Designing a minibinder against Mu-like prophage protein gp36

Target, Mu-like prophage protein gp36 from Gammaproteobacteria: MSATVYASQQDLLDRDASFVWTVAAQQGNPDALDEVAINAALADATEEINTFLSRYPLPLSSVPRTLNRVAISIAFYWLADRDSSVTDLVQKRYDDAIAILKDIQAGRRDLGVPQAEKPKETNTGKAEVIDASRPPIRKQLGGVL

Starting binder: SRLRITKIKLNPDGEVLDEVEFELRQISYEDLRDYYRRNAKGFEELADNAFVHSRKDKEGNEGLMIVEELPN

Folding the sequences together gives this model.
Amino acid sequence: MSATVYASQQDLLDRDASFVWTVAAQQGNPDALDEVAINAALADATEEINTFLSRYPLPLSSVPRTLNRVAISIAFYWLADRDSSVTDLVQKRYDDAIAILKDIQAGRRDLGVPQAEKPKETNTGKAEVIDASRPPIRKQLGGVL
Amino acid sequence: SRLRITKIKLNPDGEVLDEVEFELRQISYEDLRDYYRRNAKGFEELADNAFVHSRKDKEGNEGLMIVEELPN
């Protein structure tokens, strides 16, 4: 059962084609990309992202732009990690991607797609910043978190 | 540009775990060198037409990438 992927090979090429060639050329035919490795890195990124989406029914109804960007950064990290050649920039982008995912998991950042349960409305202002209980129509429903 | 890329993986004892060498034509040498110079602490220029990037992973293995611009 194939789940939604959040980024494609073309997304990596659009972000940085030169780096894709550096980390993912085929060893036996360097005029071609190693599509098996690329797709594995993209699948690994998808699986890693999904571990942070406990608030959401999976598969998602659409791919949020935020998850596309996060998946691209994570896929580059795994491709570069294969030969121990992660650059500082790739590491930083990975760390930033994980920080975003942690915010999503905690409810501090919303993906803009339906969550598993609707928030309960409470109207106490912004006491702990992520209390969506005010304005009157936002509330968190249903999870012990 | 025509580039020769050599990737070597070493264990913590310095033994070669893997070595591959291939050519690329899809990347400018200067652009790749400038990327690594800006973005990687393990960057070192070896000559006007060659650089190396090195980095240890969390297991203590070392990845080396040697990039050489080939004459045309």

Every structure and every effect on binding described here is a computed prediction, not a measurement.

1. The first mutant is L24M/Y35R/Y36F. Binder Leu24 packs against target Trp21, while in the binder's first helix Tyr35 contacts target Phe19 and hydrogen-bonds to Thr87, which Tyr36 also touches. The mutant is a far poorer predicted binder, with no reliable placement on the target. Trading an aromatic ring for charged arginine beside Phe19 could be costly, but the swaps cannot be judged separately.

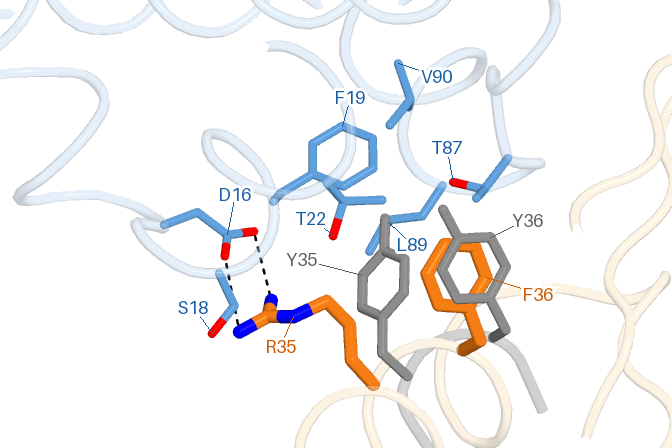
Y35R/Y36F near target Phe19, Thr22 and Thr87, with old side chains gray, new ones orange and target residues blue. In every panel, a dashed line is a polar contact in that particular model; some don't hold up in repeat predictions, and the text doesn't count them.

2. D18K reverses a charge on the binder's second strand, where Asp18 has no steady target contact. This mutant greatly outperforms the start in silico and becomes the working design. Lys18 forms a salt bridge with target Asp83, so the gain probably comes from placing a complementary charge near that carboxylate.

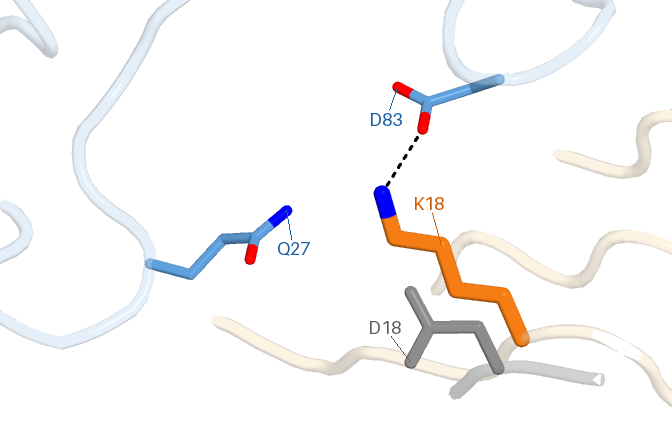
D18K with target Gln27 and Asp83.

3. N11S/Y29F/D31T alters a loop residue and two first-helix residues of the binder, none in steady contact with the target. Predicted binding falls sharply. The new Thr31 grazes target Ser18, and binder Tyr35 loses a contact with target Leu89, but these small changes do not explain so large a drop.

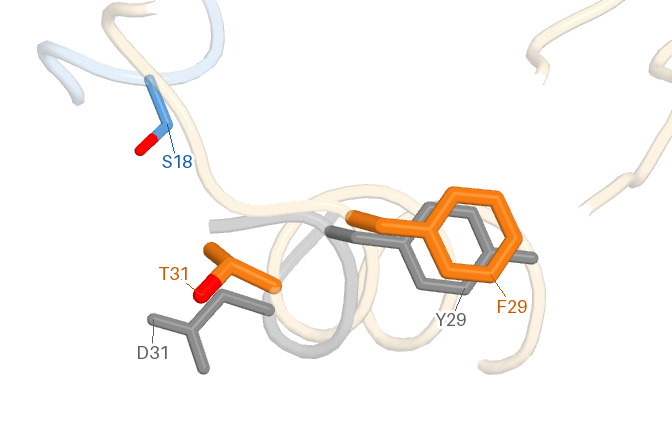
Y29F/D31T with target Ser18.

4. F22Y adds a hydroxyl to binder Phe22, a second-strand residue lying against target Ala25 and Gln27. The result is a poorer predicted binder. Tyr22 keeps Gln27 but touches Pro30 instead of Ala25, and binder Lys18 loses its salt bridge to target Asp83. That indirect loss may matter more than the hydroxyl itself.

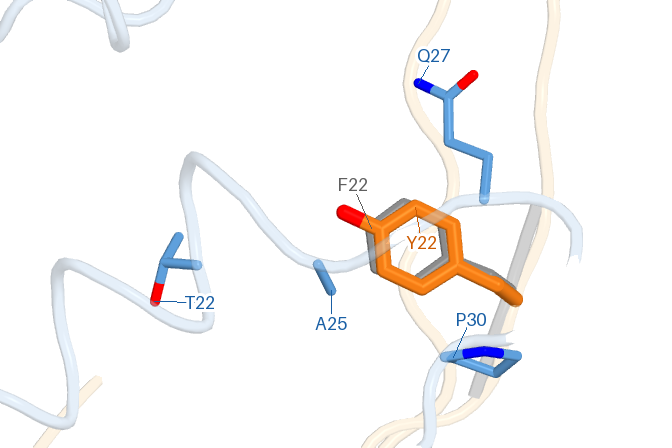
F22Y with target Thr22, Ala25, Gln27 and Pro30.

5. In L24V/D57L/E62Q, the binder's Leu24 starts out against target Trp21, its Asp57 hydrogen-bonds to target Ser84, and its Glu62 just reaches that serine. The mutant underperforms badly in silico and finds no dependable pose. Valine has less reach than leucine, and Leu57 has no side-chain group for hydrogen bonding, so either could contribute.

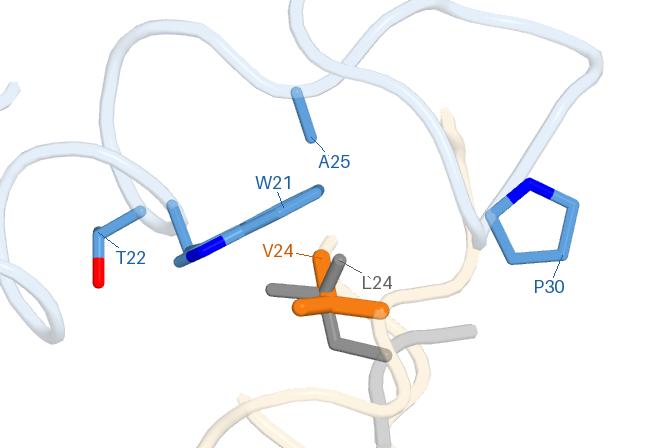
L24V with target Trp21, Thr22, Ala25 and Pro30.

6. Next comes V20S/L32N/R55L. Binder Val20 rests on target Gln27, and Leu32 brushes target Thr22. Arg55, on the binder's fourth strand, packs against target Val86 and hydrogen-bonds to its backbone and to Gln91. This is a much poorer predicted binder, and its position on the target is uncertain. Plausible causes include losing arginine's hydrogen-bond donors and making two nonpolar positions polar.

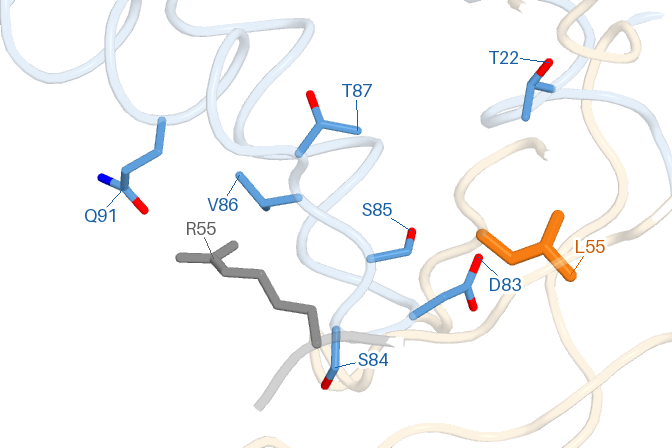
R55L overlaid on the working design's pose, with target Val86, Thr87 and Gln91.

7. L24K/Q26E/K41D replaces binder Leu24 and Gln26, which both lie against target Trp21, and Lys41, which packs on target Asp88 and hydrogen-bonds to it through its own backbone. Gln26 also bonds to the backbone of target Pro30. In silico the mutant falls far behind, with no trustworthy complex. Charges beside the tryptophan may be unwelcome, and Asp41 would bring an acid close to Asp88.

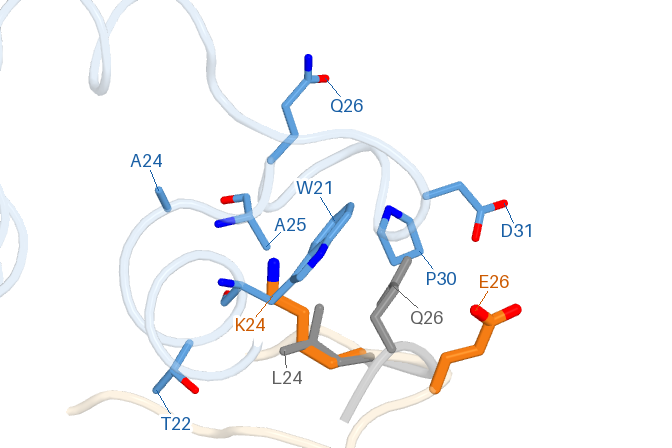
L24K/Q26E overlaid on the working design's pose, with target Trp21, Pro30 and Asp31.

8. N39R changes a first-helix residue of the binder that packs against target Leu89 and makes backbone-to-backbone hydrogen bonds with Asp88 and Leu89. The swap gives a far poorer predicted binder that cannot be placed with confidence. Arginine has the same backbone groups, so its long, charged side chain probably obstructs the close approach those bonds need.

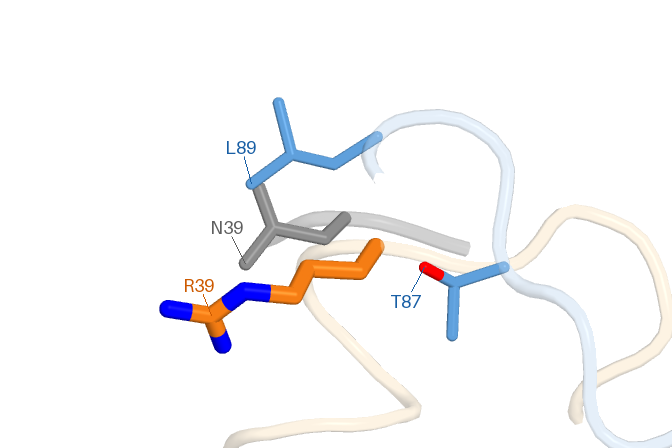
N39R with target Thr87 and Leu89.

9. Y36F removes the hydroxyl from binder Tyr36, which lies against target Thr87. Predicted binding is essentially unchanged, and the working design keeps tyrosine. Phe36 retains Thr87 and also reaches Phe19, while binder Asp57 loses its hydrogen bond to target Ser84. The hydroxyl seems dispensable, which points to the other swaps, or the combination, as the trouble in mutant 1.

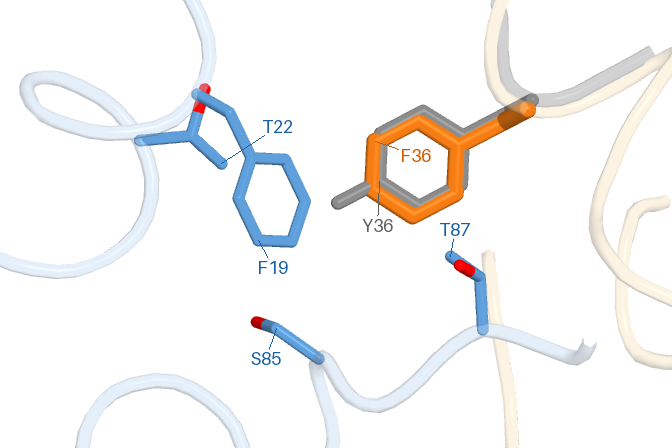
Y36F with target Phe19, Thr22, Ser85 and Thr87.

10. K7V acts on the binder's first strand, where Lys7 packs and forms a salt bridge with target Asp83 and hydrogen-bonds to the backbone of target Thr22. The mutant underperforms by a wide margin in silico. The binder adopts a different pose, with Val7 against target Thr51. Lysine's charged tip apparently anchors the original arrangement by linking two separate stretches of the target.

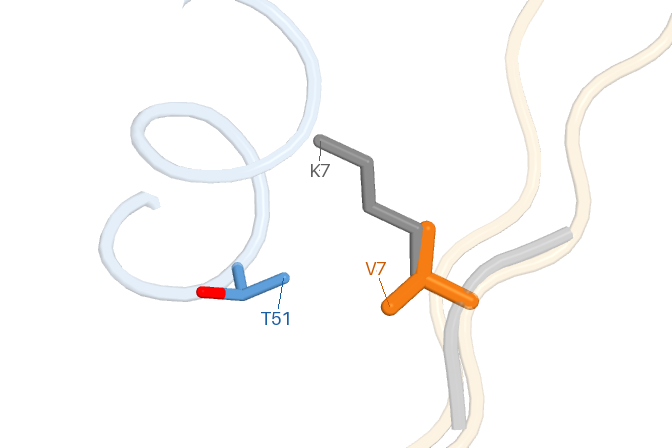
K7V with the old and new binders superposed, beside target Thr51.

11. F22Y/R25K/I27V involves binder Phe22, against target Ala25 and Gln27; Arg25, a loop residue without a steady partner; and Ile27, against target Ser18, Trp21 and Thr22. This mutant is a better predicted binder and becomes the working design. Lys25 forms a salt bridge with target Asp31, Tyr22 keeps only Gln27, and Val27 keeps only Ser18. Binder Leu32 now packs on target Thr22, while Tyr35 leaves target Leu89. Since F22Y alone was unfavorable, the gain probably depends on its companions. The new salt bridge is an attractive explanation, though R25K is not tested alone.

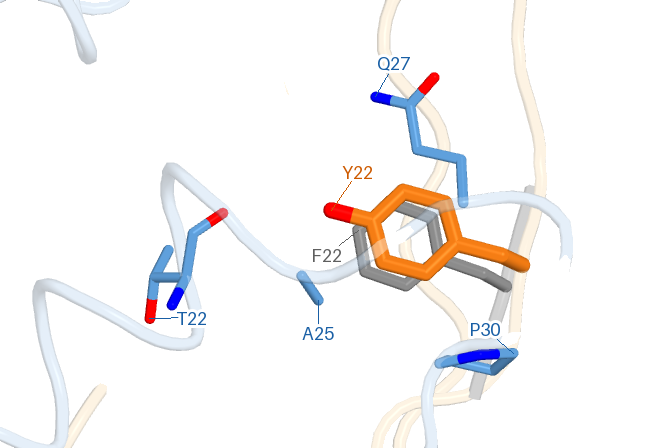
F22Y with target Thr22, Ala25, Gln27 and Pro30.

12. L32M/Y35F/A40I covers the binder's first helix and the loop after it. Leu32 touches target Thr22, Tyr35 contacts Phe19 and hydrogen-bonds to Thr87, and Ala40 sits against Thr87. A much poorer predicted binder results. Met32 keeps its contact and Phe35 adds Leu89, but the hydrogen bond to Thr87 is gone and Ile40 only skims Asp88. Binder Asn39 loses its backbone bonds, and His53 leaves target Ser85. The missing hydroxyl or the extra bulk at position 40 may unseat this region.

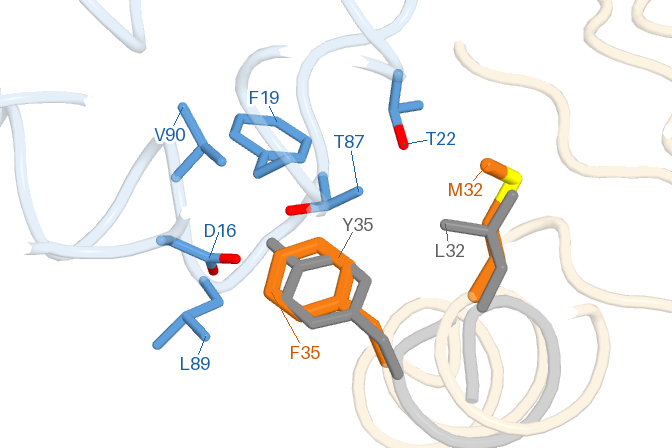
L32M/Y35F with target Phe19, Thr22, Thr87 and Leu89.

13. L32Y puts an aromatic ring in place of binder Leu32, which packs against target Thr22. It strongly underperforms the working design in silico. Tyr32 still touches Thr22, but binder Met65 no longer does, and Asn39 loses its backbone bond to target Leu89. The ring may be too large to fit without displacing its neighbors.

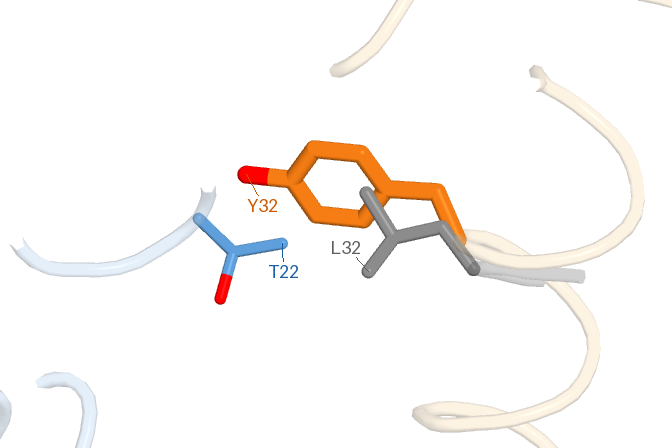
L32Y with target Thr22.

14. In Y22K/L24I/G63Y, the outgoing binder residues are Tyr22, against target Gln27; Leu24, against Trp21; and Gly63, barely reaching Asp83 and Ser84. The mutant is a far poorer predicted binder. Lys22 bonds to the backbone of target Thr22 and touches Ala25, and Tyr63 packs on Ser84, but Ile24 only grazes Trp21 and its neighbors. Binder Lys7 shifts its backbone partner from Thr22 to Asp83, Lys18 loses its salt bridge, and Gln26 releases target Pro30. The new contacts seem not to repay those lost.

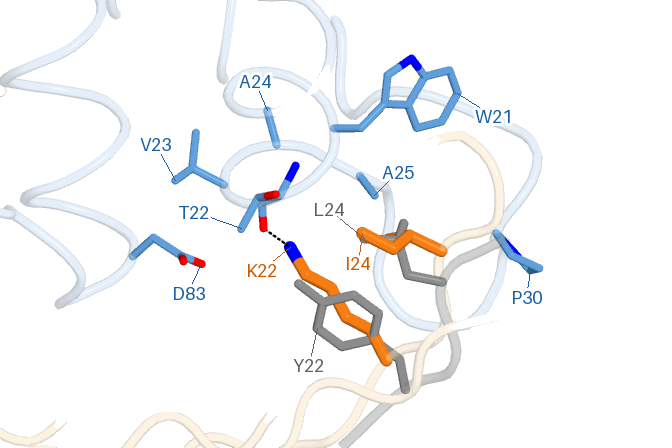
Y22K/L24I with target Trp21, Thr22, Ala25 and Asp83.

15. L24V, now on its own, shortens the binder side chain that meets target Trp21. Predicted binding drops steeply. Val24 makes only glancing contact with Trp21 and Ala25. Binder Tyr22 moves from target Gln27 to Ala25 and Tyr36 gains a hydrogen bond to the Ser85 backbone, while the Lys18 salt bridge and Asn39's bond to Leu89 disappear. Leucine's particular shape appears to matter along with its hydrophobicity, since the mutants carrying isoleucine or methionine also fared badly.

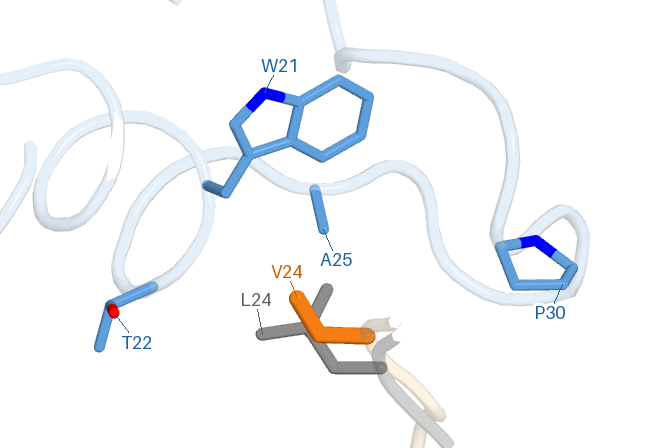
L24V with target Trp21, Thr22, Ala25 and Pro30.

16. V27W/H53W/R55F introduces aromatics at binder Val27, against target Ser18; His53, against Ser85; and Arg55, which hydrogen-bonds to the Val86 backbone and Gln91. The mutant underperforms severely in silico, and no convincing pose emerges. Crowding is one possible cause. Another is that phenylalanine, like leucine earlier, cannot supply arginine's hydrogen bonds.

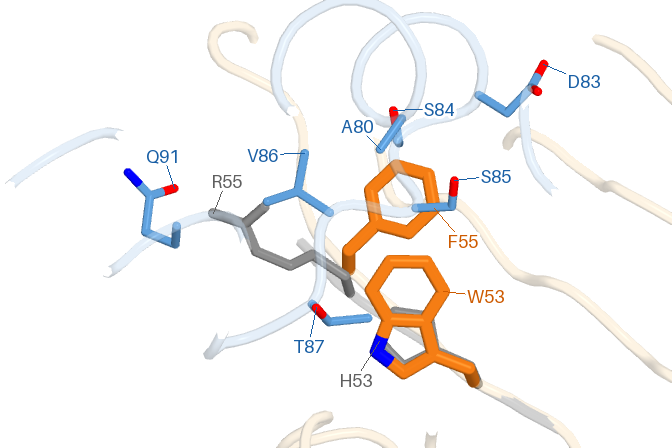
H53W/R55F overlaid on the working design's pose, with target Ser85, Val86 and Gln91.

17. A40E/K41L/E62A replaces binder Ala40, against target Thr87; Lys41, against Asp88; and Glu62, which lightly touches Ser84. The outcome is a much poorer predicted binder. Glu40 hydrogen-bonds to Thr87 and the backbone of Asp88 and Leu89, but brings its negative charge close to Asp88. Leu41 hardly touches that aspartate, and Ala62 has no steady partner. Despite added packing elsewhere, the binder loses its Lys18 salt bridge, Leu32's contact with Thr22 and Tyr35's packing on Thr87. Repulsion at Asp88, with the neighboring lysine gone, may outweigh the new bonds.

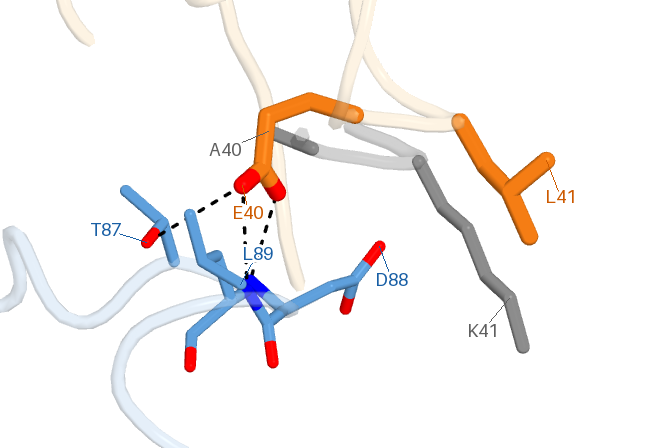
A40E/K41L with target Thr87, Asp88 and Leu89.

18. K25P/Y36F/H53W swaps binder Lys25, paired with target Asp31; Tyr36, against Thr87; and His53, against Ser85. This mutant underperforms in silico. Pro25 merely brushes Pro30 and Asp31, Phe36 keeps Thr87, and Trp53 spreads across Ser85, Val86 and Thr87. Binder Val27 and Tyr35 gain packing, but Arg55 moves its backbone partner from Val86 to Ser84, and the Lys18 and Lys25 salt bridges are both lost. As Y36F alone was neutral, the proline and tryptophan are the likelier causes.

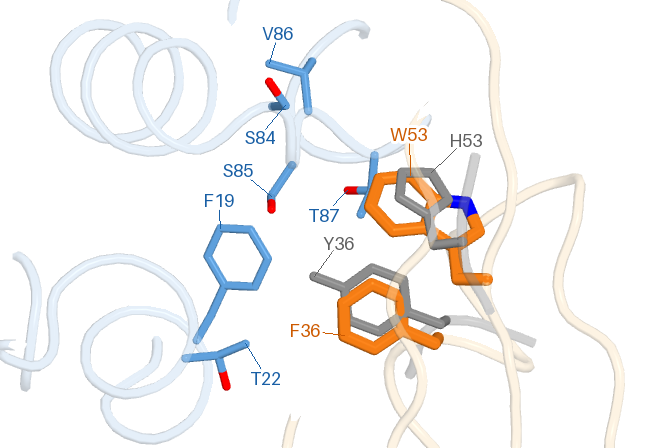
Y36F/H53W with target Phe19, Ser85, Val86 and Thr87.

19. V20P/E23R/L24R lies on the binder's second strand, where Val20 contacts target Gln27, Glu23 just reaches Pro30, and Leu24 meets Trp21. It is a far poorer predicted binder, without a well-defined pose. Proline lacks a backbone NH and may disrupt the strand, while arginine again displaces the leucine from beside Trp21.

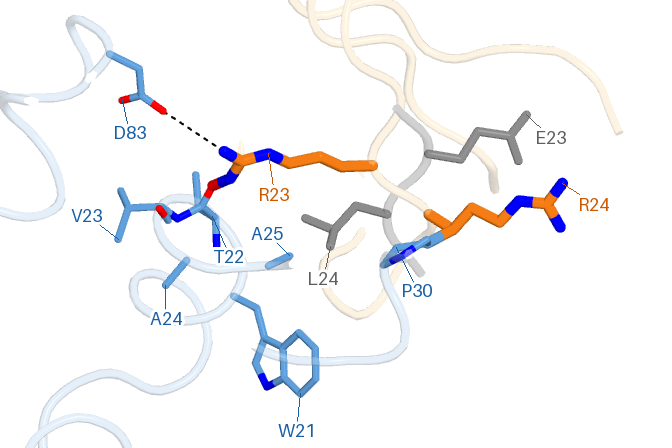
E23R/L24R with target Trp21, Ala25 and Pro30.

The best design is mutant 11, which carries D18K/F22Y/R25K/I27V. It far outperforms the start in silico, and its interface is predicted with confidence.

Final sequence: SRLRITKIKLNPDGEVLKEVEYELKQVSYEDLRDYYRRNAKGFEELADNAFVHSRKDKEGNEGLMIVEELPN

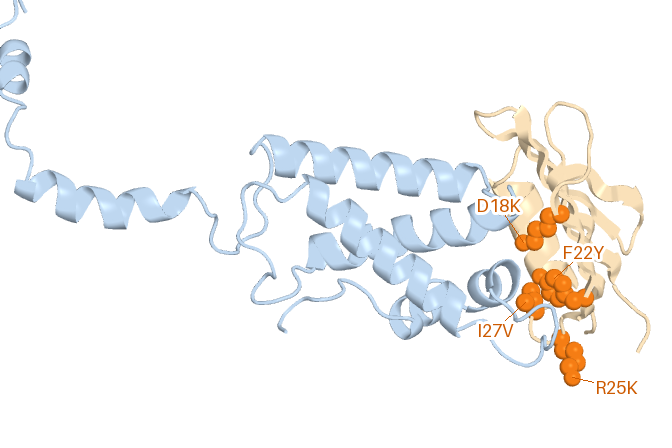
The final complex, with the target pale blue, the binder pale orange and the side chains that differ from the start as orange spheres.

The predictions favor positive charges facing the target's aspartates. Binder Lys7 and Lys18 both pair with Asp83, each supported by a single swap. Lys25 at target Asp31 and Lys41 beside Asp88 also look useful, though the evidence comes from combined swaps.

Around target Trp21 and Thr22, the predictions favor closely fitting aliphatic side chains, above all binder Leu24, along with Leu32. Along target Ser85 to Gln91, they favor keeping Asn39 for close backbone pairing and, less certainly, small Ala40 and the hydrogen-bonding side chains of Tyr35 and Arg55. Binder position 36 accepts tyrosine or phenylalanine.

The changes to avoid are shortening Leu24, stripping the charge from Lys7, adding bulk at binder positions 32 or 39, and probably placing acids near target Asp88. Extra contacts are not expected to help when they come at the expense of these anchors.